Engineer: The target is a YqcC family protein from Aliiglaciecola: MTISRTEILNRLSNLEVVMRREKLWAAQAPSQDALKSELPFAFDTLSIEQWLQFVFIPKMTELINRGLALPNSMVILPAVQNSLREEDYPLVYKAINEIDLLFNAGNPKS

The starting antibody Fv, with heavy (HC) and light (LC) chains each numbered sequentially, is: VH: EVQLVESGGGLVQPGGSLRLSCAASGFTFFYYYDSWVRQAPGKGLEWVSLIVNSGKKNYADSVKGRFIISRDNSKNTLYLQMNSLRAEDTAVYYCARYEDFALEPVWGQGTTVTVSS VL: DIQLTQSPSFLSASVGDRVTITCRASQGVTFLFAWYQQKPGKAPKLLIYGISYLQSGVPSRFSGSGSGTEFKLTISSLQPEDFATYYCQQLSKSPTLTFGQGTRLEIK

Folding the sequences together gives this model.
């Protein structure tokens, strides 16, 4: 099944909007060394909101805009749940779940 | 559909060498690390080595100095060079890949290495 | 260097029983924690990732829980096909992978 690149861009835009609304969007980037982590979700150097803003969104946007290959699957919600409470960030939770569902056809997360 | 297929296992004498291959297909080339995991007959799972996307490597103490993990991205293939083999290296060897943006690894089906006289 | 110790090492139970397997870590581990099932002659099969998330195709009778240094795999109503060996696994920041020694589950 081919994933719509336009729909992915729309979901990334919405993620930025809700991150700003729920006050998770930072004005300043982390150090370049922190951004170059090679571990899942940069869990050694970044918070999940920093990873979303400075790694995930830019990387996905670049892949789409340059017509490059996209990930085969997407499982981000557990990383969000590890450090952010849904009752505090309901719009971000919804946005992330929708992105995960877009990549995981027939296998949604509960 | 993503897939990992190991090959290169076989019978080898103690002190010998063997190179395992793990061919990857269906991946987007975005991953955190590849690893080798082995299982001796009747024993549990033992991590052997991993290599992250930049080429940084790490090894279990039991294989340091004898085994070398490597990757050829142009062939989408992971390797394990096993030198100075010992009887205790007898095992089924699995490769696994941890893809970017996912929490679940993909496993191969294994290849068998037997080290005996 | 994180060690994972599973208890019990062997467990015998009847179809329909509730079964719990515990994995204890020597240091705190992150959400990058998983449970595997392995049947004789087969590759390990992922059951649970991210501590509590079921892999696609895994029956809902399996659940994972825990935090810090203690984690549990629970089978709420044991079925004959659940005869297998179960392993916990974690990724450290080093990075290194660590597996528990395994728990063999036998059906009475």
């Amino acid at each position: 099944m081919t994933i719509s690149r336009t729909e992915i861009l729309n979901r990334l835009s919405n993620l930025e909007v809700v991150m700003r609304r729920e006050k998770l969007w930072a004005a300043q980037a982390p150090s370049q060394d922190a951004l170059k982590s090679e571990l899942p979700f940069a869990f050694d150097t970044l918070s999940i909101e920093q990873w979303l803003q400075f790694v995930f969104i830019p990387k996905m946007t670049e892949l789409i805009n340059r017509g490059l290959a996209l990930p085969n699957s997407m499982v981000i919600l557990p990383a969000v749940q590890n450090s952010l409470r849904e009752e505090d960030y309901p719009l971000v939770y919804k946005a992330i779940n929708e992105i995960d569902l877009l990549f995981n056809a027939g296998n949604p997360k509960s | 559909e993503v897939q990992l297929v190991e090959s290169g296992g076989g019978l080898v004498q103690p002190g010998g060498s063997l190179r395992l291959s793990c061919a990857a297909s269906g991946f987007t080339f975005f991953y955190y690390y590849d690893s080798w995991v082995r299982q001796a007959p009747g024993k549990g799972l033992e991590w052997v080595s991993l290599i992250v996307n930049s080429g940084k490597k790490n090894y279990a103490d039991s294989v340091k100095g004898r085994f070398i993990i490597s990757r050829d991205n142009s062939k989408n293939t992971l390797y394990l060079q096993m030198n100075s083999l010992r009887a205790e290296d007898t095992a089924v060897y699995y490769c696994a890949r941890y893809e970017d943006f996912a929490l679940e690894p993909v496993w191969g089906q294994g290849t068998t290495v037997t080290v005996s006289s | 260097d994180i060690q994972l110790t599973q208890s019990p090492s062997f467990l015998s139970a009847s179809v329909g029983d509730r079964v719990t397997i515990t994995c204890r870590a020597s240091q705190g581990v992150t959400f990058l924690f998983a449970w595997y099932q392995q049947k004789p002659g087969k590759a390990p099969k992922l059951l649970i990732y991210g501590i509590s998330y079921l892999q696609s195709g895994v029956p809902s009778r399996f659940s994972g829980s825990g935090s810090g240094t203690e984690f549990k795999l629970t089978i709420s109503s044991l079925q004959p096909e659940d005869f297998a060996t179960y392993y916990c696994q974690q990724l450290s920041k080093s990075p290194t992978l660590t597996f528990g020694q395994g728990t063999r589950l036998e059906i009475k």

All structures and binding effects here are computed, not measured.

Where does HC F101M + LC S56T land relative to the starting sequence?

Analyst: On par, by prediction. HC F101, in CDR-H3, nestles among target W51, F56, K59, M60, P71 and M74, with a backbone hydrogen bond to V75. Methionine loses K59 and M60 but keeps the rest, so a flexible hydrophobic chain may suffice. LC 56 makes no lasting contact either way.

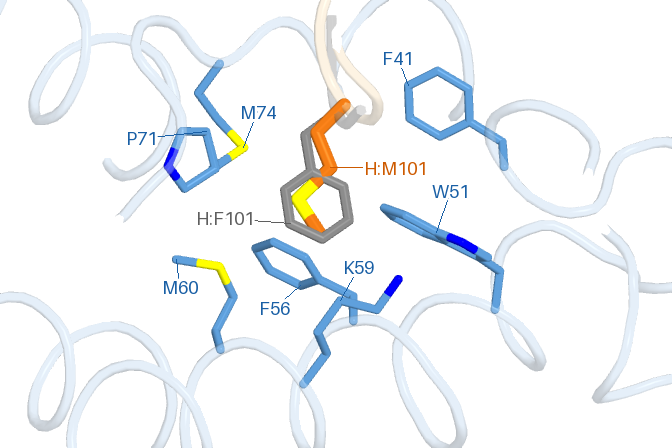
HC F101M beside target W51, F56 and M74, with the old side chain gray, the new one orange and target residues blue. Throughout, dashed lines are the polar contacts of just the one model drawn; the discussion ignores those that don't recur across predictions.

Engineer: Which binds more tightly, HC Y32F + LC L32R or the parent sequence?

Analyst: The parent is predicted to. HC Y32 touches target L39 and P40 and hydrogen-bonds to the F41 backbone; phenylalanine, lacking the hydroxyl, disengages. LC R32 still meets target P40 and F43, but brings charge to a nonpolar patch. Either change could be responsible.

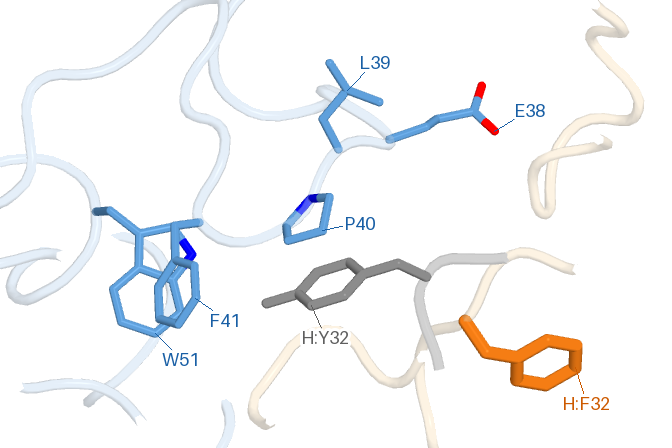
HC Y32F near target L39, P40 and F41.

Engineer: Does HC D100S + LC L32R hold the target more tightly?

Analyst: Seemingly not; its modelled grip loosens. HC D100 only grazes target K59 and S73, and serine grazes E38, P40 and F41 instead. LC R32 adds contact with target F41 and a hydrogen bond to the P40 backbone, while HC Y32 detaches. Arginine features in both weaker variants, which casts suspicion on it without isolating it.

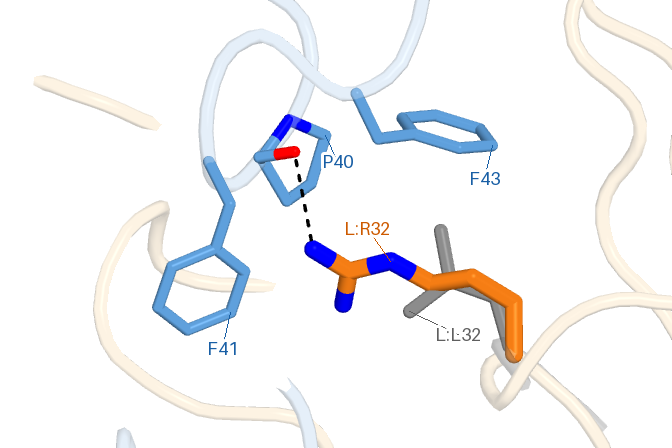
LC L32R with target P40, F41 and F43.

Engineer: Where does LC Y53L + LC P95Y land?

Analyst: Level with the parent in the prediction. Leucine at LC 53 keeps target P78 but gives up Q81 and its hydrogen bond. Tyrosine at LC 95 keeps target L39 and reaches E38, bonding to its backbone. Loss and gain may cancel.

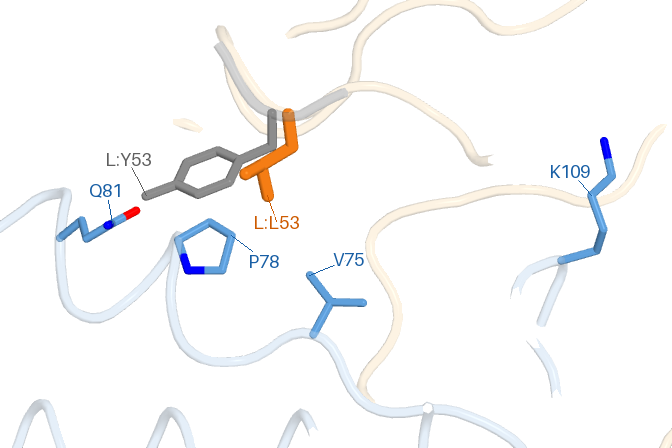
LC Y53L near target P78 and Q81.

Engineer: Compare HC S54Y + LC F31Y with the parent: which binds more tightly?

Analyst: Neither; they look equivalent in the model. HC 54 loses its hydrogen bond to target E38, which tyrosine merely brushes. LC Y31 meets target F41, A79 and N82 just as phenylalanine does, so the added hydroxyl appears tolerated.

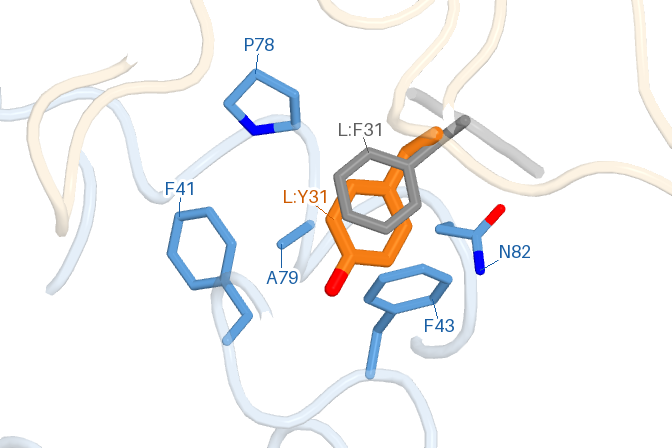
LC F31Y with target F41, A79 and N82.

Engineer: Does HC L103R + LC S56E hold on more tightly?

Analyst: Seemingly not; predicted binding weakens. HC L103 rests against target F41 and P78, whereas arginine leaves them for V75, and the binder shifts position. LC 56 still makes no stable contact, so a charge replacing nonpolar packing is the likelier cause.

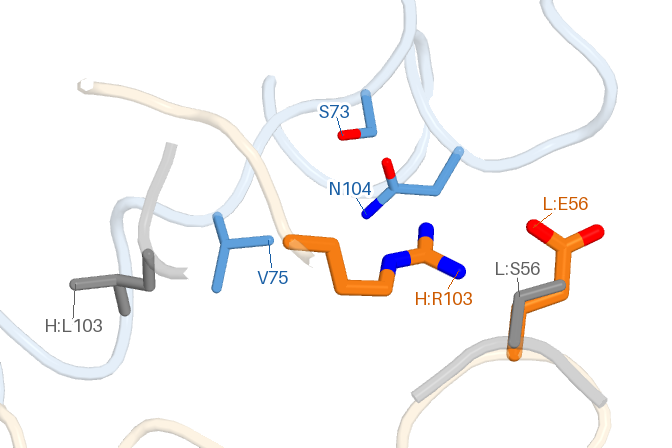
HC L103R + LC S56E with target S73, V75 and N104, the old binder overlaid on the new pose.

Engineer: Where does HC D100E + LC F31P land?

Analyst: Above the parent, by prediction, so both mutations carry forward. Glutamate, a methylene longer than aspartate, turns a glancing contact with target K59 into a salt bridge. Proline in CDR-L1 keeps target N82 and trades F41 and A79 for F43. HC Y32 detaches, while HC Y31 and Y33 meet target K59 and L39. The bridge is a plausible explanation, though proline may contribute.

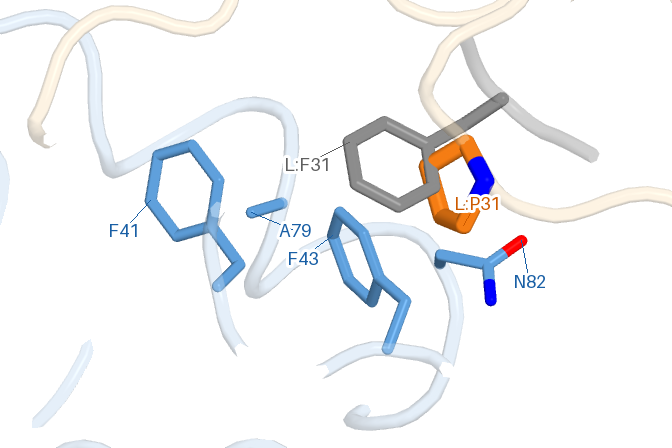
LC F31P with target F41, F43, A79 and N82.

Engineer: Which binds more tightly, HC E99N + HC F101G or this new parent?

Analyst: The parent, by a wide predicted margin. Glycine preserves the backbone bond to target V75 but vacates the hydrophobic pocket around W51 and F56. Asparagine also loses HC E99's hydrogen bond to target N72. The empty pocket probably matters most, but the mutations come together.

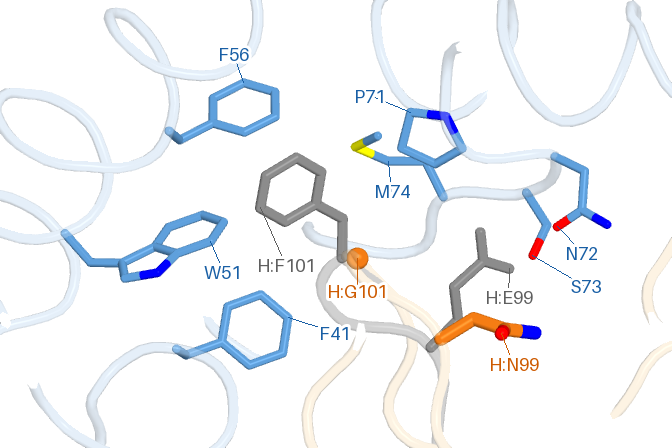
HC F101G + HC E99N near target W51, F56, N72 and M74.

Engineer: Does HC K56R + HC A102S hold on more tightly?

Analyst: Seemingly yes; the modelled grip tightens, and this becomes the parent sequence. In CDR-H2, lysine only leans against target E38, while arginine also forms a salt bridge, perhaps helped by its broad guanidinium group. HC 102 touches target V75 before and after. The contacts point to arginine, without excluding a role for serine.

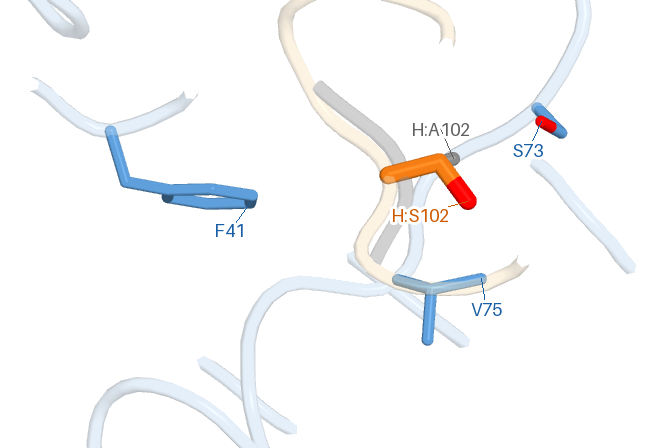
HC A102S near target F41, S73 and V75.

Engineer: Where does HC Y33H + LC T30V land?

Analyst: About even with the parent, as computed. Histidine loses HC Y33's contacts with target L39 and P40, while valine, shaped much like threonine, keeps LC 30 against target F43. HC F30 gains target K59 and L63, which may compensate.

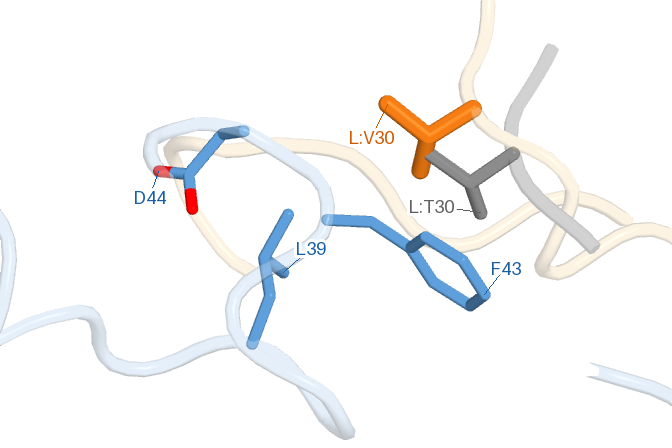
LC T30V near target L39, F43 and D44.

Engineer: Which binds more tightly, HC L103P + HC E104R or the parent?

Analyst: Neither, in the prediction. Proline has no amide hydrogen, and HC 103 loses its backbone bond to target V75, along with F43 and A79. Unlike arginine there, it keeps target F41 and P78. HC 104 goes from skimming target V75 to hydrogen-bonding with S73, possibly offsetting the losses.

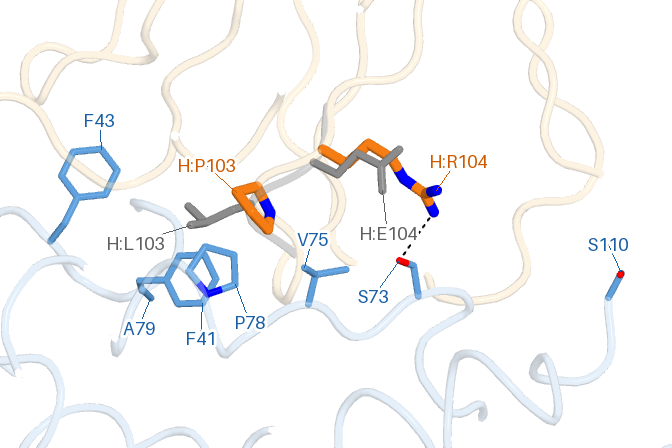
HC L103P + HC E104R with target F41, S73, V75 and P78.

Engineer: Does HC F101L + LC G50A hold on more tightly?

Analyst: Seemingly not; its predicted grip is far looser. Leucine loses target K59 and M60, and LC 50 goes from grazing target N82 to pressing against P78. Methionine at HC 101 keeps the same partners without penalty in an earlier parent, so contacts alone don't explain this. Leucine's branching may fit poorly, or alanine may crowd the interface.

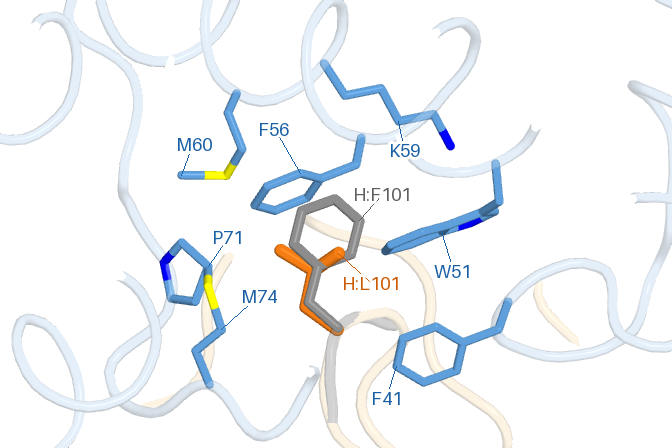
HC F101L among target W51, F56, K59, M60 and M74.

Engineer: Where does HC E99G + LC L32F land?

Analyst: Below the parent, by prediction. Glycine removes HC E99's hydrogen bond, now made to target S73, and may loosen the loop. LC F32 adds target F41 to P40 and F43, but HC L103 loses F43. The extra aromatic contact brings no net benefit in this pairing.

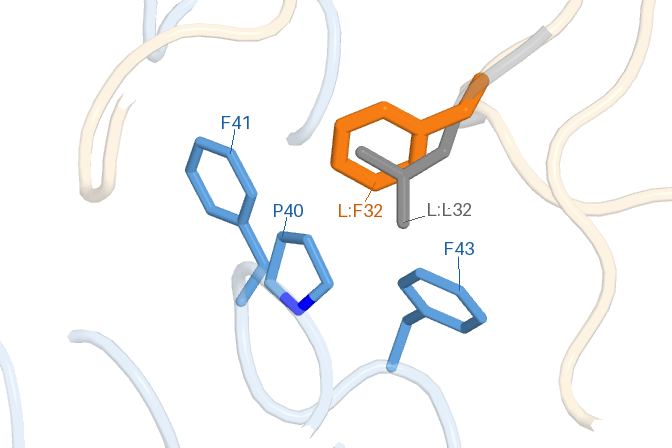
LC L32F with target P40, F41 and F43.

Engineer: Which binds more tightly, HC F101S + LC P31N or the parent?

Analyst: The parent is predicted to, by far. The variant has no reliable modelled position, so its contacts can't be read. Small, polar serine presumably cannot fill the target's W51 and F56 pocket, echoing glycine. The proline that meets target F43 and N82 is also gone.

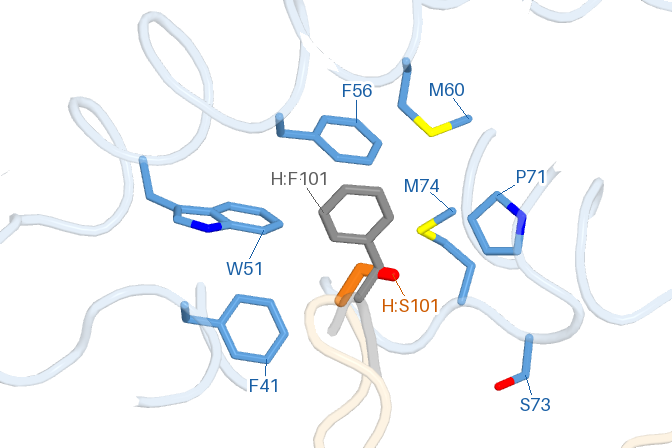
HC F101S with target W51, F56, M60 and M74.

Engineer: Does HC Y98E + LC Y53F hold on more tightly?

Analyst: Seemingly not; the computed grip slackens. HC 98 only skims target P40 either way. LC F53 keeps target P78 and Q81 but loses the Q81 hydrogen bond. That bond also disappears in the neutral LC Y53L round, so the new charge at HC 98 may matter, though its contacts don't show how.

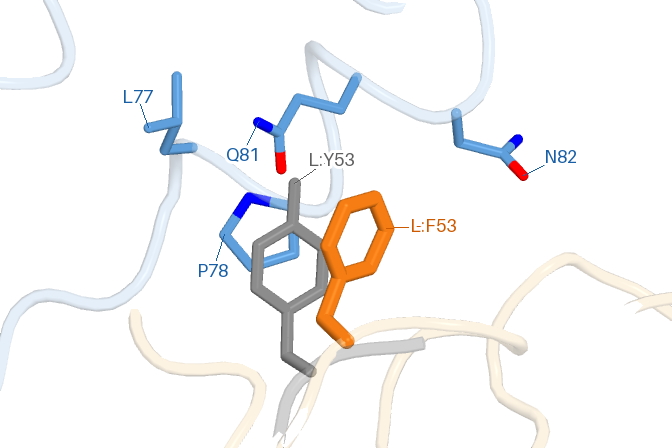
LC Y53F near target P78, Q81 and N82.

Engineer: Where does HC F101W + LC L32I land?

Analyst: Below the parent in the prediction. Tryptophan retains all of phenylalanine's partners, while isoleucine keeps target P40 but loses F43. HC L103 also loses target F43. The larger ring may displace neighbours, or isoleucine may cover that patch less well.

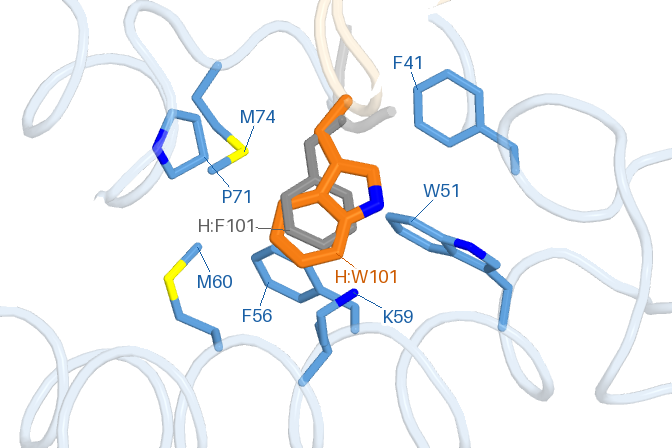
HC F101W among target W51, F56, M60 and M74.

Engineer: Which binds more tightly, HC F29W + LC Y49V or the parent?

Analyst: The parent, as modelled. Tryptophan in CDR-H1 adds target K59 and A69 to L63, L70 and P71. At framework position LC 49, valine exchanges target V75 for P78. HC Y33, R56 and L103 lose some packing, so gains at one edge may cost fit elsewhere.

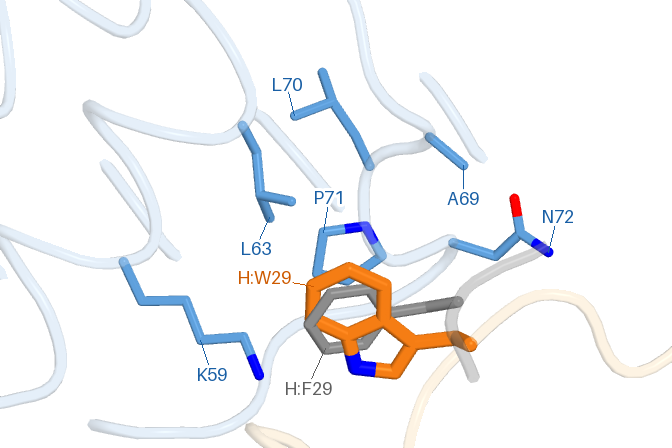
HC F29W with target K59, L63, A69, L70 and P71.

Engineer: Which design is best overall?

Analyst: The one carrying HC K56R + HC D100E + HC A102S + LC F31P. It is predicted to bind far better than the start, with moderate confidence in the interface: VH: EVQLVESGGGLVQPGGSLRLSCAASGFTFFYYYDSWVRQAPGKGLEWVSLIVNSGRKNYADSVKGRFIISRDNSKNTLYLQMNSLRAEDTAVYYCARYEEFSLEPVWGQGTTVTVSS VL: DIQLTQSPSFLSASVGDRVTITCRASQGVTPLFAWYQQKPGKAPKLLIYGISYLQSGVPSRFSGSGSGTEFKLTISSLQPEDFATYYCQQLSKSPTLTFGQGTRLEIK

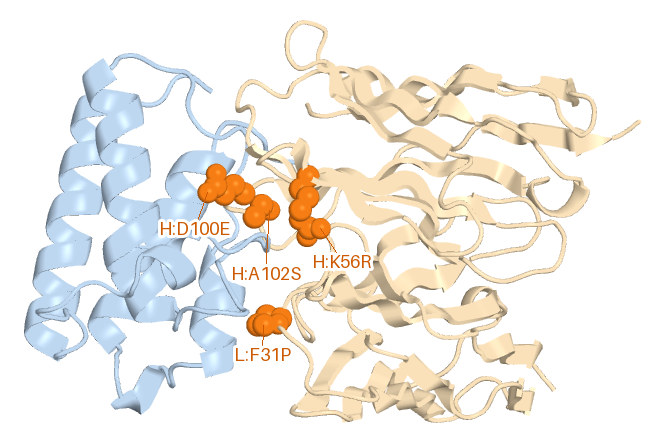
The final complex, with the target pale blue, the binder pale orange and side chains that differ from the start as orange spheres.

Engineer: What does this target want from a binder?

Analyst: The predictions favor phenylalanine at HC 101, filling the pocket around target W51, F56 and M74, with methionine a possible substitute. They favor a nonpolar HC 103 against target F41 and P78, and backbone bonds from CDR-H3 to target V75. Around that core, they favor long, complementary charges: HC E100 for target K59 and HC R56 for target E38. They also favor keeping HC E99 near target N72 and S73, HC F29 by L63, LC P31 and L32 against F43, and LC Y49 against V75.

They disfavor tiny residues at HC 101 and arginine at HC 103 or LC 32, and added bulk brings no gain merely by touching more. Since every round pairs mutations, these single-position preferences remain inferences.